# Mutations in a minibinder against 3-deoxy-D-manno-octulosonate 8-phosphate phosphatase

The target is bacterial 3-deoxy-D-manno-octulosonate 8-phosphate phosphatase.

Target sequence: MGIDKLSDASGFEKIKLLVMDCDGVLTDGRLFFTVSGETIKVFNVRDGQGLVMWHAAGGISAIISGRDSGGIIEKRAEELGIEHVRTNSMDKAADLRRILTASGLKAEETAYMGDDVGDIAVLDLVGLPIAVADAAEEILPHCSIVTNAAGGEGAVREVIDKLLAAKNKSDQ

Starting binder sequence: RSRRPVLNLDDPADLAELRAYVARGRRDVQLPDPEDMPLRVLTAPDGRPYVVPAEEAEAVAERLRRAA

All structures and binding outcomes described here come from computed models of the complex, not from measurement.

1. The first variant changes binder arginine 26 to alanine and valine 29 to glutamate. Arg26 makes a backbone hydrogen bond with target Val45 and lies against the like-charged target Arg46, while Val29 touches target Ile40. The modelled interaction gets weaker than that of the starting design, and no reliable pose emerges. A charge beside the nonpolar isoleucine may be costly, but the two mutations cannot be separated.

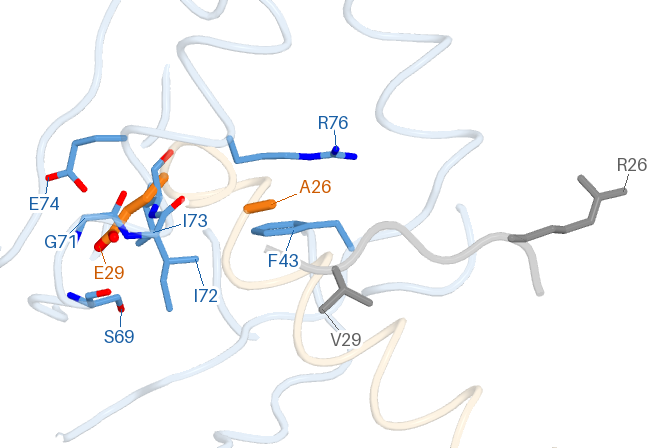
Arginine 26 to alanine and valine 29 to glutamate, overlaid on the earlier pose near target Phe43, Ile72 and Arg76, with old side chains gray, new ones orange and target residues blue. Each close-up shows one of several predicted models, with close polar atoms joined by dashes; the description keeps to bonds found in a majority of the models.

2. Leucine 9 to glutamine alters a binder loop residue that rests on target Phe32, Phe33 and Ile40 and pairs with the Phe33 backbone. The calculation disfavors the mutation. The binder can no longer be placed with confidence, probably because a polar amide suits this hydrophobic patch poorly.

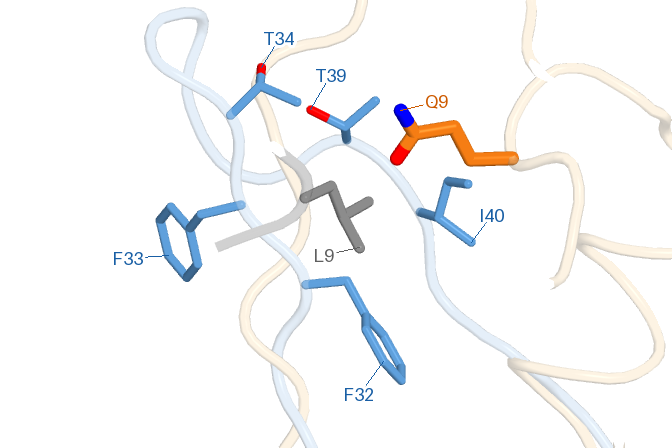
Leucine 9 to glutamine, overlaid on the earlier pose beside target Phe32, Phe33 and Ile40.

3. Methionine 37 to asparagine replaces a loop side chain that touches target Thr39. This is predicted to boost binding, and the variant becomes the best design so far. Asn37 hydrogen-bonds to the target Thr39 backbone, so a short polar group appears to serve this strand better than a flexible nonpolar one. Binder Leu18 and Val29 also gain contacts with target Ile40 and Val42, respectively.

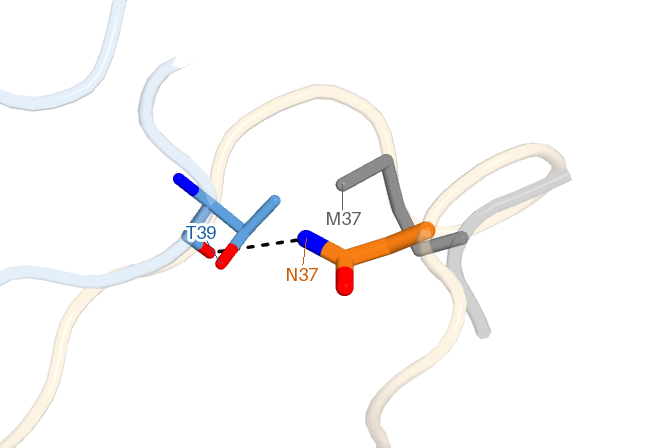
Methionine 37 to asparagine, beside target Thr39.

4. Tyrosine 21 to phenylalanine is combined with arginine 27 to phenylalanine. In the first helix, Tyr21 contacts target Asp28, Arg30 and Val42. On the second strand, Arg27 touches target Val42, hydrogen-bonds to the target Gly152 backbone and forms a salt bridge with target Glu153. Predicted binding is about unchanged, so neither mutation is kept. Both rings retain target Val42, and Phe21 retains target Arg30, suggesting that packing matters more here than the lost polar contacts.

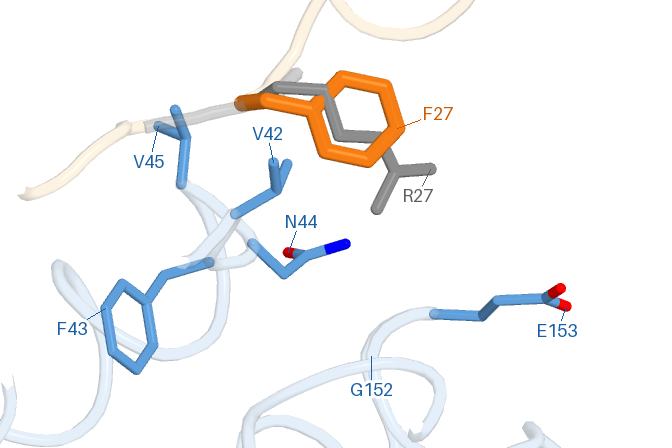
Arginine 27 to phenylalanine, with target Val42, Gly152 and Glu153.

5. The next variant pairs valine 22 to proline with aspartate 28 to lysine. Helical Val22 touches target Val42, while binder Asp28 pairs with the target Phe43 backbone and forms a salt bridge with target Arg76, close to target Glu79. The modelled interaction gets much weaker, and the pose becomes uncertain. Proline may distort the helix, and lysine would face the arginine with a like charge; either or both could be responsible.

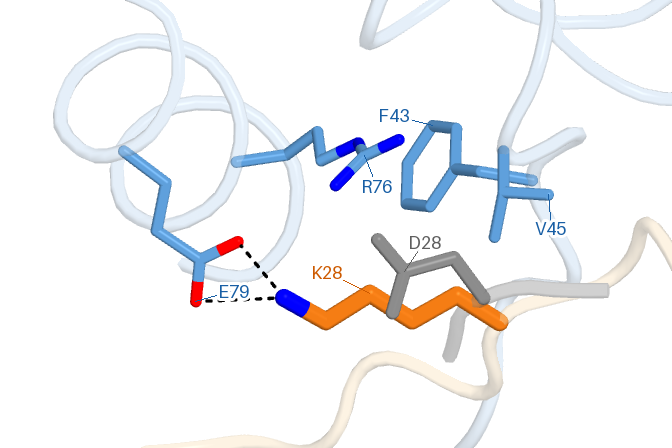
Aspartate 28 to lysine, with target Phe43, Val45, Arg76 and Glu79.

6. Asparagine 37 to histidine revisits the residue bonded to the target Thr39 backbone. The calculation shows no clear preference, and asparagine stays. Histidine keeps the hydrogen bond and also leans on the threonine, consistent with this position rewarding a hydrogen-bonding side chain of either shape.

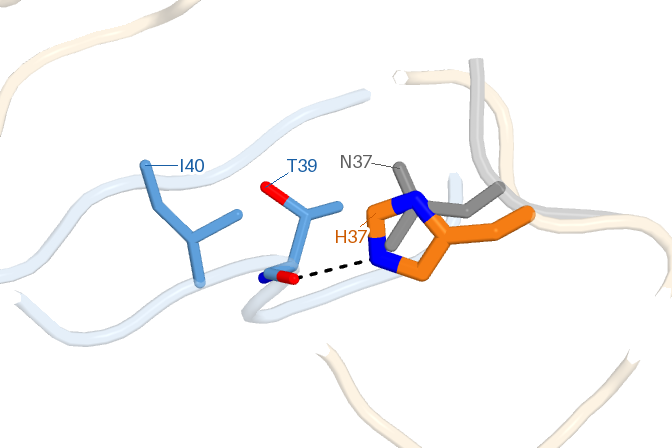
Asparagine 37 to histidine, near target Thr39 and Ile40.

7. Leucine 31 to phenylalanine enlarges a binder strand residue that sits against target Ile40 and accepts a backbone hydrogen bond from target Lys75. The mutation is computed to be roughly neutral and is not adopted. The ring preserves the isoleucine contact, though the lysine bond disappears. A larger nonpolar group seems to fit without adding anything.

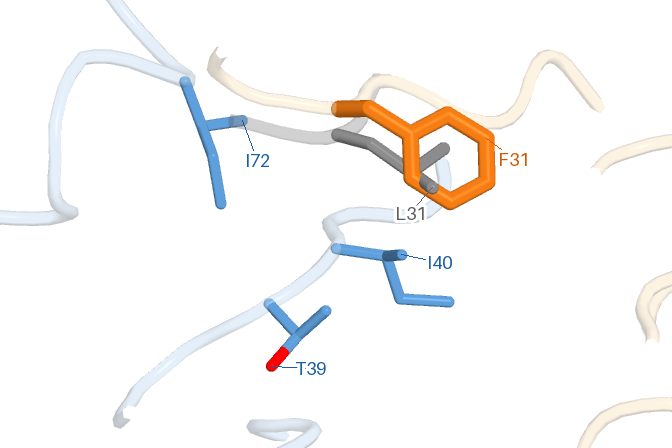
Leucine 31 to phenylalanine, with target Thr39, Ile40 and Ile72.

8. Arginine 3 to isoleucine and arginine 26 to isoleucine are introduced together. Arg3 hydrogen-bonds to the target Asp134 backbone, and Arg26 pairs with target Val45 beside target Arg46. The combination is predicted to diminish binding. Ile3 has no persistent partner, and Ile26 only grazes target Phe43, Asn44 and Val45. Losing the two hydrogen bonds may outweigh any relief of charge repulsion, though each mutation's share is unknown.

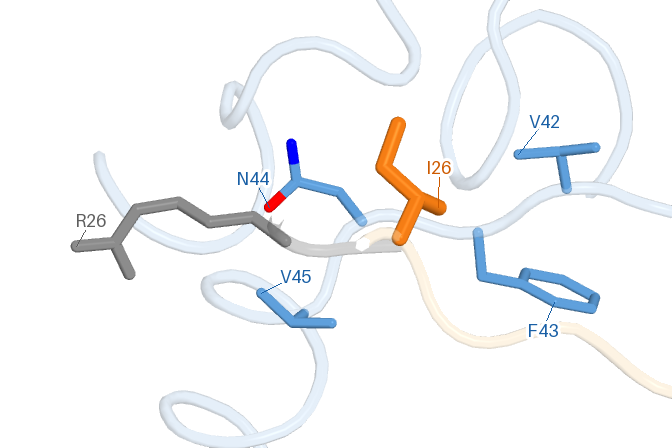
Arginine 26 to isoleucine, with the old binder overlaid on the new pose near target Phe43, Asn44 and Val45.

9. Proline 5 to valine affects a loop residue that lies on target Arg30 and shares a backbone hydrogen bond with target Leu31. The modelled interaction holds about steady, and proline remains. Valine loses the arginine contact but keeps the backbone bond, which is probably this position's main contribution.

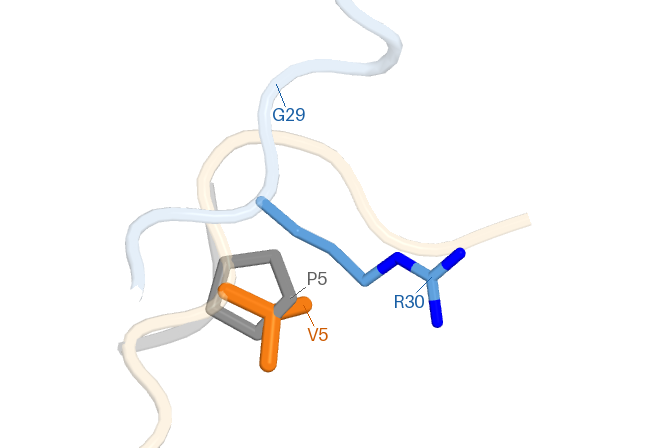
Proline 5 to valine, beside target Gly29 and Arg30.

10. Arginine 1 to glutamate reverses the charge of the binder's first residue, which has no consistent contact with the target. Predicted binding hardly moves, and the mutation is dropped. Glutamate finds no lasting partner either, as might be expected at a loose chain end.

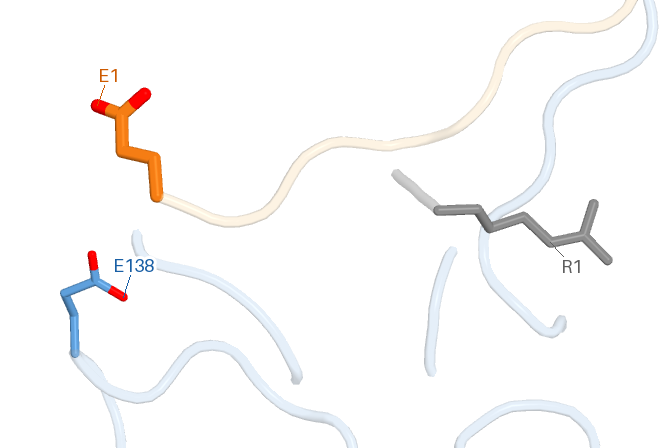
Arginine 1 to glutamate, with the old binder overlaid on the new pose near target Glu138.

11. Proline 32 to alanine changes the residue just after the binder's second strand, where it contacts target Thr39 and Ile72. The calculation strongly favors this variant, which becomes the best design so far. Ala32 keeps both contacts and adds a backbone hydrogen bond with target Thr39. Proline has no amide hydrogen to donate, so replacing it probably lets the strand pairing extend. Neighboring binder Asp33 also gains a backbone bond with target Gly70 and a salt bridge with target Lys75.

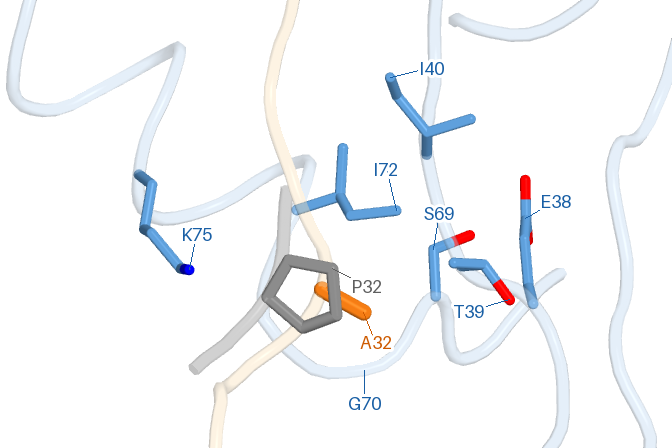
Proline 32 to alanine, with target Thr39, Gly70, Ile72 and Lys75.

12. Leucine 18 to tyrosine alters a helix residue that nestles against target Phe32 and Ile40. This is computed to be highly unfavorable, and the models yield no dependable pose. The rigid, hydroxyl-bearing ring is probably too bulky or too polar for this hydrophobic space.

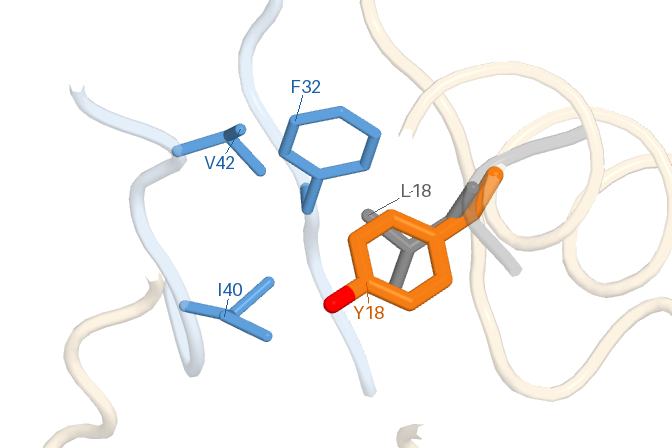
Leucine 18 to tyrosine, with target Phe32, Ile40 and Val42.

13. Leucine 18 to methionine replaces the same side chain, again starting from its contacts with target Phe32 and Ile40. The modelled interaction is about as strong as before, so leucine is retained. Methionine keeps the phenylalanine contact but loses the isoleucine. Unlike tyrosine, a flexible nonpolar chain near leucine's size can apparently adapt to the space.

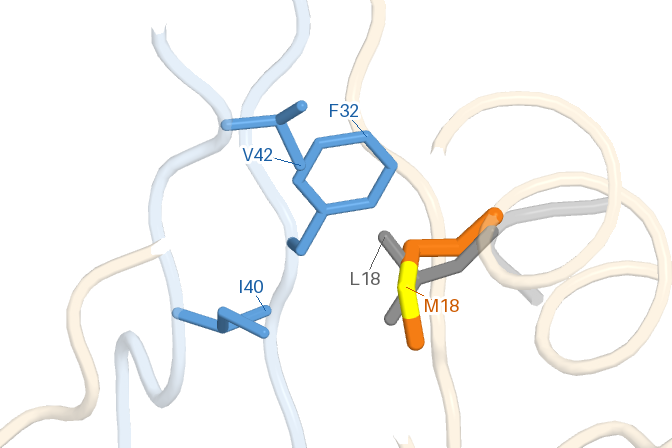
Leucine 18 to methionine, with target Phe32, Ile40 and Val42.

14. Aspartate 10 to phenylalanine changes a loop residue that touches target Thr34 and hydrogen-bonds to the target Val35 backbone. Binding is predicted to diminish. The ring lies against both target residues but cannot make the hydrogen bond, and the extra nonpolar contact apparently fails to compensate.

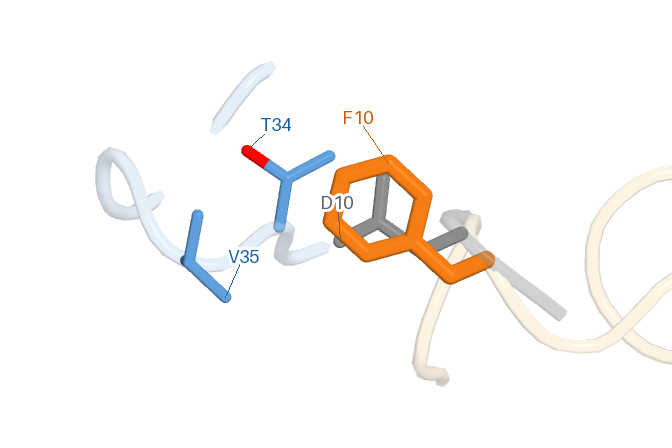
Aspartate 10 to phenylalanine, beside target Thr34 and Val35.

15. Leucine 31 to tyrosine returns to the binder residue that touches target Ile40 and bonds through its backbone to target Lys75. The calculation strongly disfavors it. Tyr31 still reaches the isoleucine, but the lysine bond goes, as do the links from binder Asp33 to target Gly70 and Lys75. Phenylalanine was tolerated, so the hydroxyl may be at fault. However, that variant still had Pro32, and a large ring may simply disturb the arrangement that came with Ala32.

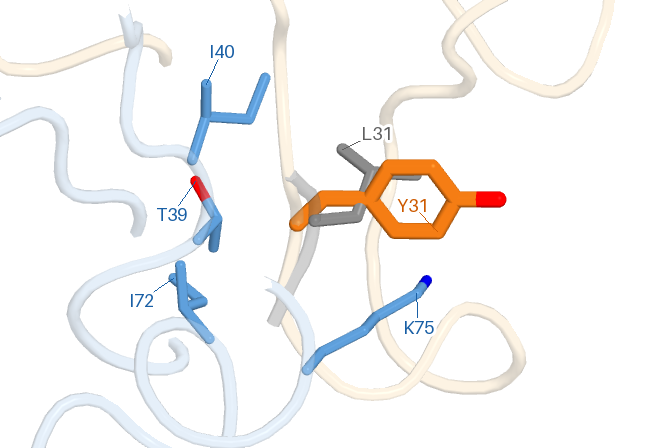
Leucine 31 to tyrosine, with target Ile40, Ile72 and Lys75.

16. Alanine 32 to glutamate puts a longer, charged side chain on the residue that pairs with target Thr39 and touches target Ile72. The modelled interaction gets weaker. Glu32 preserves these contacts and reaches target Gly70, but binder Leu31 and Asp33 lose their bonds to target Lys75, and Asp33 also loses target Gly70. The site seems to need a small side chain as well as a free backbone amide.

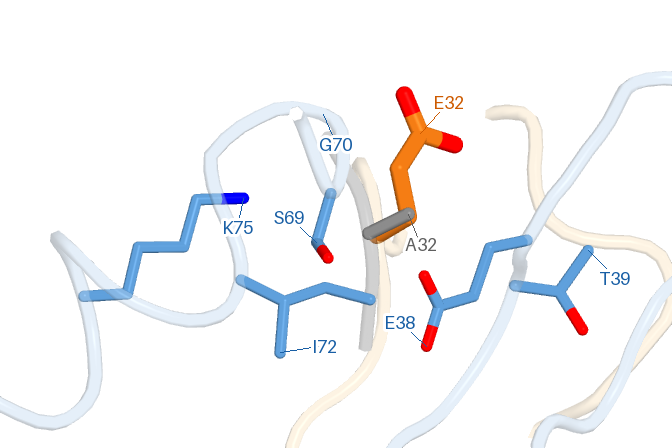
Alanine 32 to glutamate, with target Thr39, Gly70, Ile72 and Lys75.

17. Arginine 27 to tyrosine accompanies leucine 39 to phenylalanine. Arg27 engages target Val42, Gly152 and Glu153, while Leu39, on the binder's third strand, touches target Thr39 and Ile40. The pair is computed to be favorable, and both mutations are carried forward. Tyr27 lies against target Val42, Phe43 and Glu153 and hydrogen-bonds to the glutamate; Phe39 keeps the leucine's partners. Tyrosine offers a polar link that the earlier Phe27 could not, but neither mutation is tested alone, so the gain belongs to the pair.

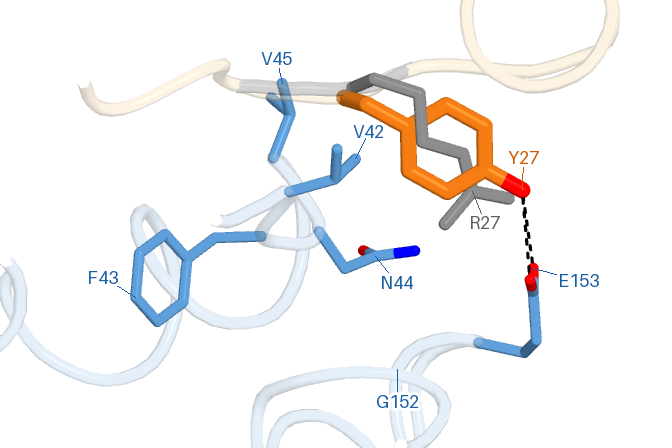
Arginine 27 to tyrosine, with target Val42, Phe43 and Glu153.

18. Glutamine 30 to threonine shortens a binder strand residue that pairs with the target Lys41 backbone, contacts target Phe43, Ile72 and Lys75, and hydrogen-bonds to target Glu79. Predicted binding is essentially the same, and glutamine stays. Threonine keeps everything except the glutamate bond, which therefore appears dispensable.

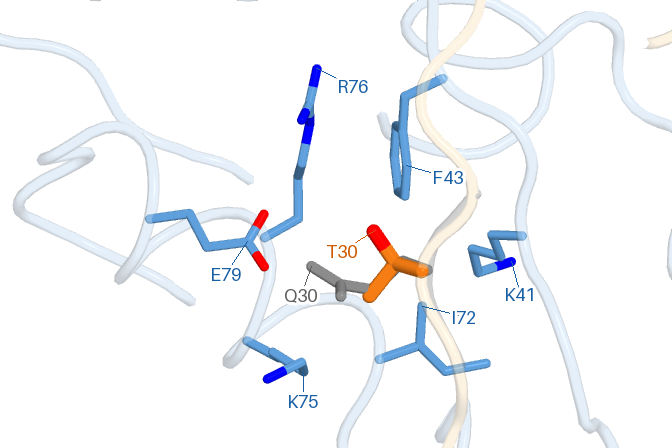
Glutamine 30 to threonine, with target Lys41, Phe43, Ile72, Lys75 and Glu79.

The best design overall is variant 17, which carries tyrosine 27, alanine 32, asparagine 37 and phenylalanine 39. Its interface is modelled with confidence, and it is predicted to bind far more strongly than the starting design.

Final binder sequence: RSRRPVLNLDDPADLAELRAYVARGRYDVQLADPEDNPFRVLTAPDGRPYVVPAEEAEAVAERLRRAA

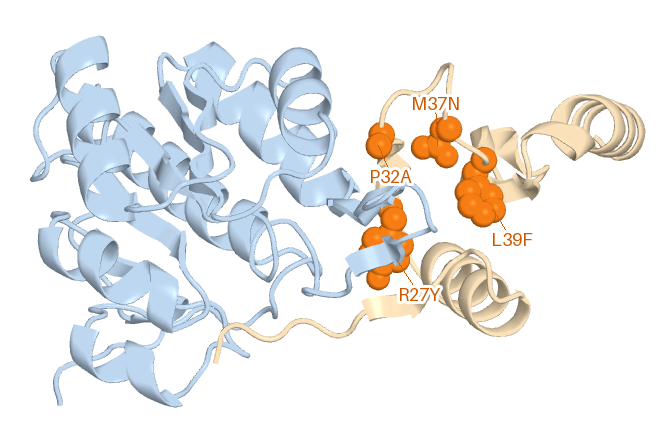
The whole final complex, with the target pale blue, the binder pale orange and side chains that differ from the start as orange spheres.

Against this target, the predictions favor backbone pairing along two stretches. Binder residues 5, 7 and 9 pair with target Leu31 and Phe33, while binder residues 26, 28, 30 and 32 pair with target Val45, Phe43, Lys41 and Thr39. Position 32 is best served by a small residue with a free amide, rather than proline or glutamate.

Around target Phe32 and Ile40, the models favor moderately sized nonpolar side chains: leucine at binder positions 9 and 31, and leucine or methionine at 18. Hydrogen-bonding side chains suit positions 10 and 37, facing the backbones of target Val35 and Thr39. Tyr27 and Phe39 are favored together, and binder Asp28 complements target Arg76. Positions 1, 5 and 30 tolerate the replacements tried.

The calculations argue against glutamine at binder position 9, phenylalanine at 10 and tyrosine at 18 or 31. They also caution against replacing Arg26, placing proline at 22, or introducing lysine at 28 or glutamate at 29, although that evidence comes only from paired mutations.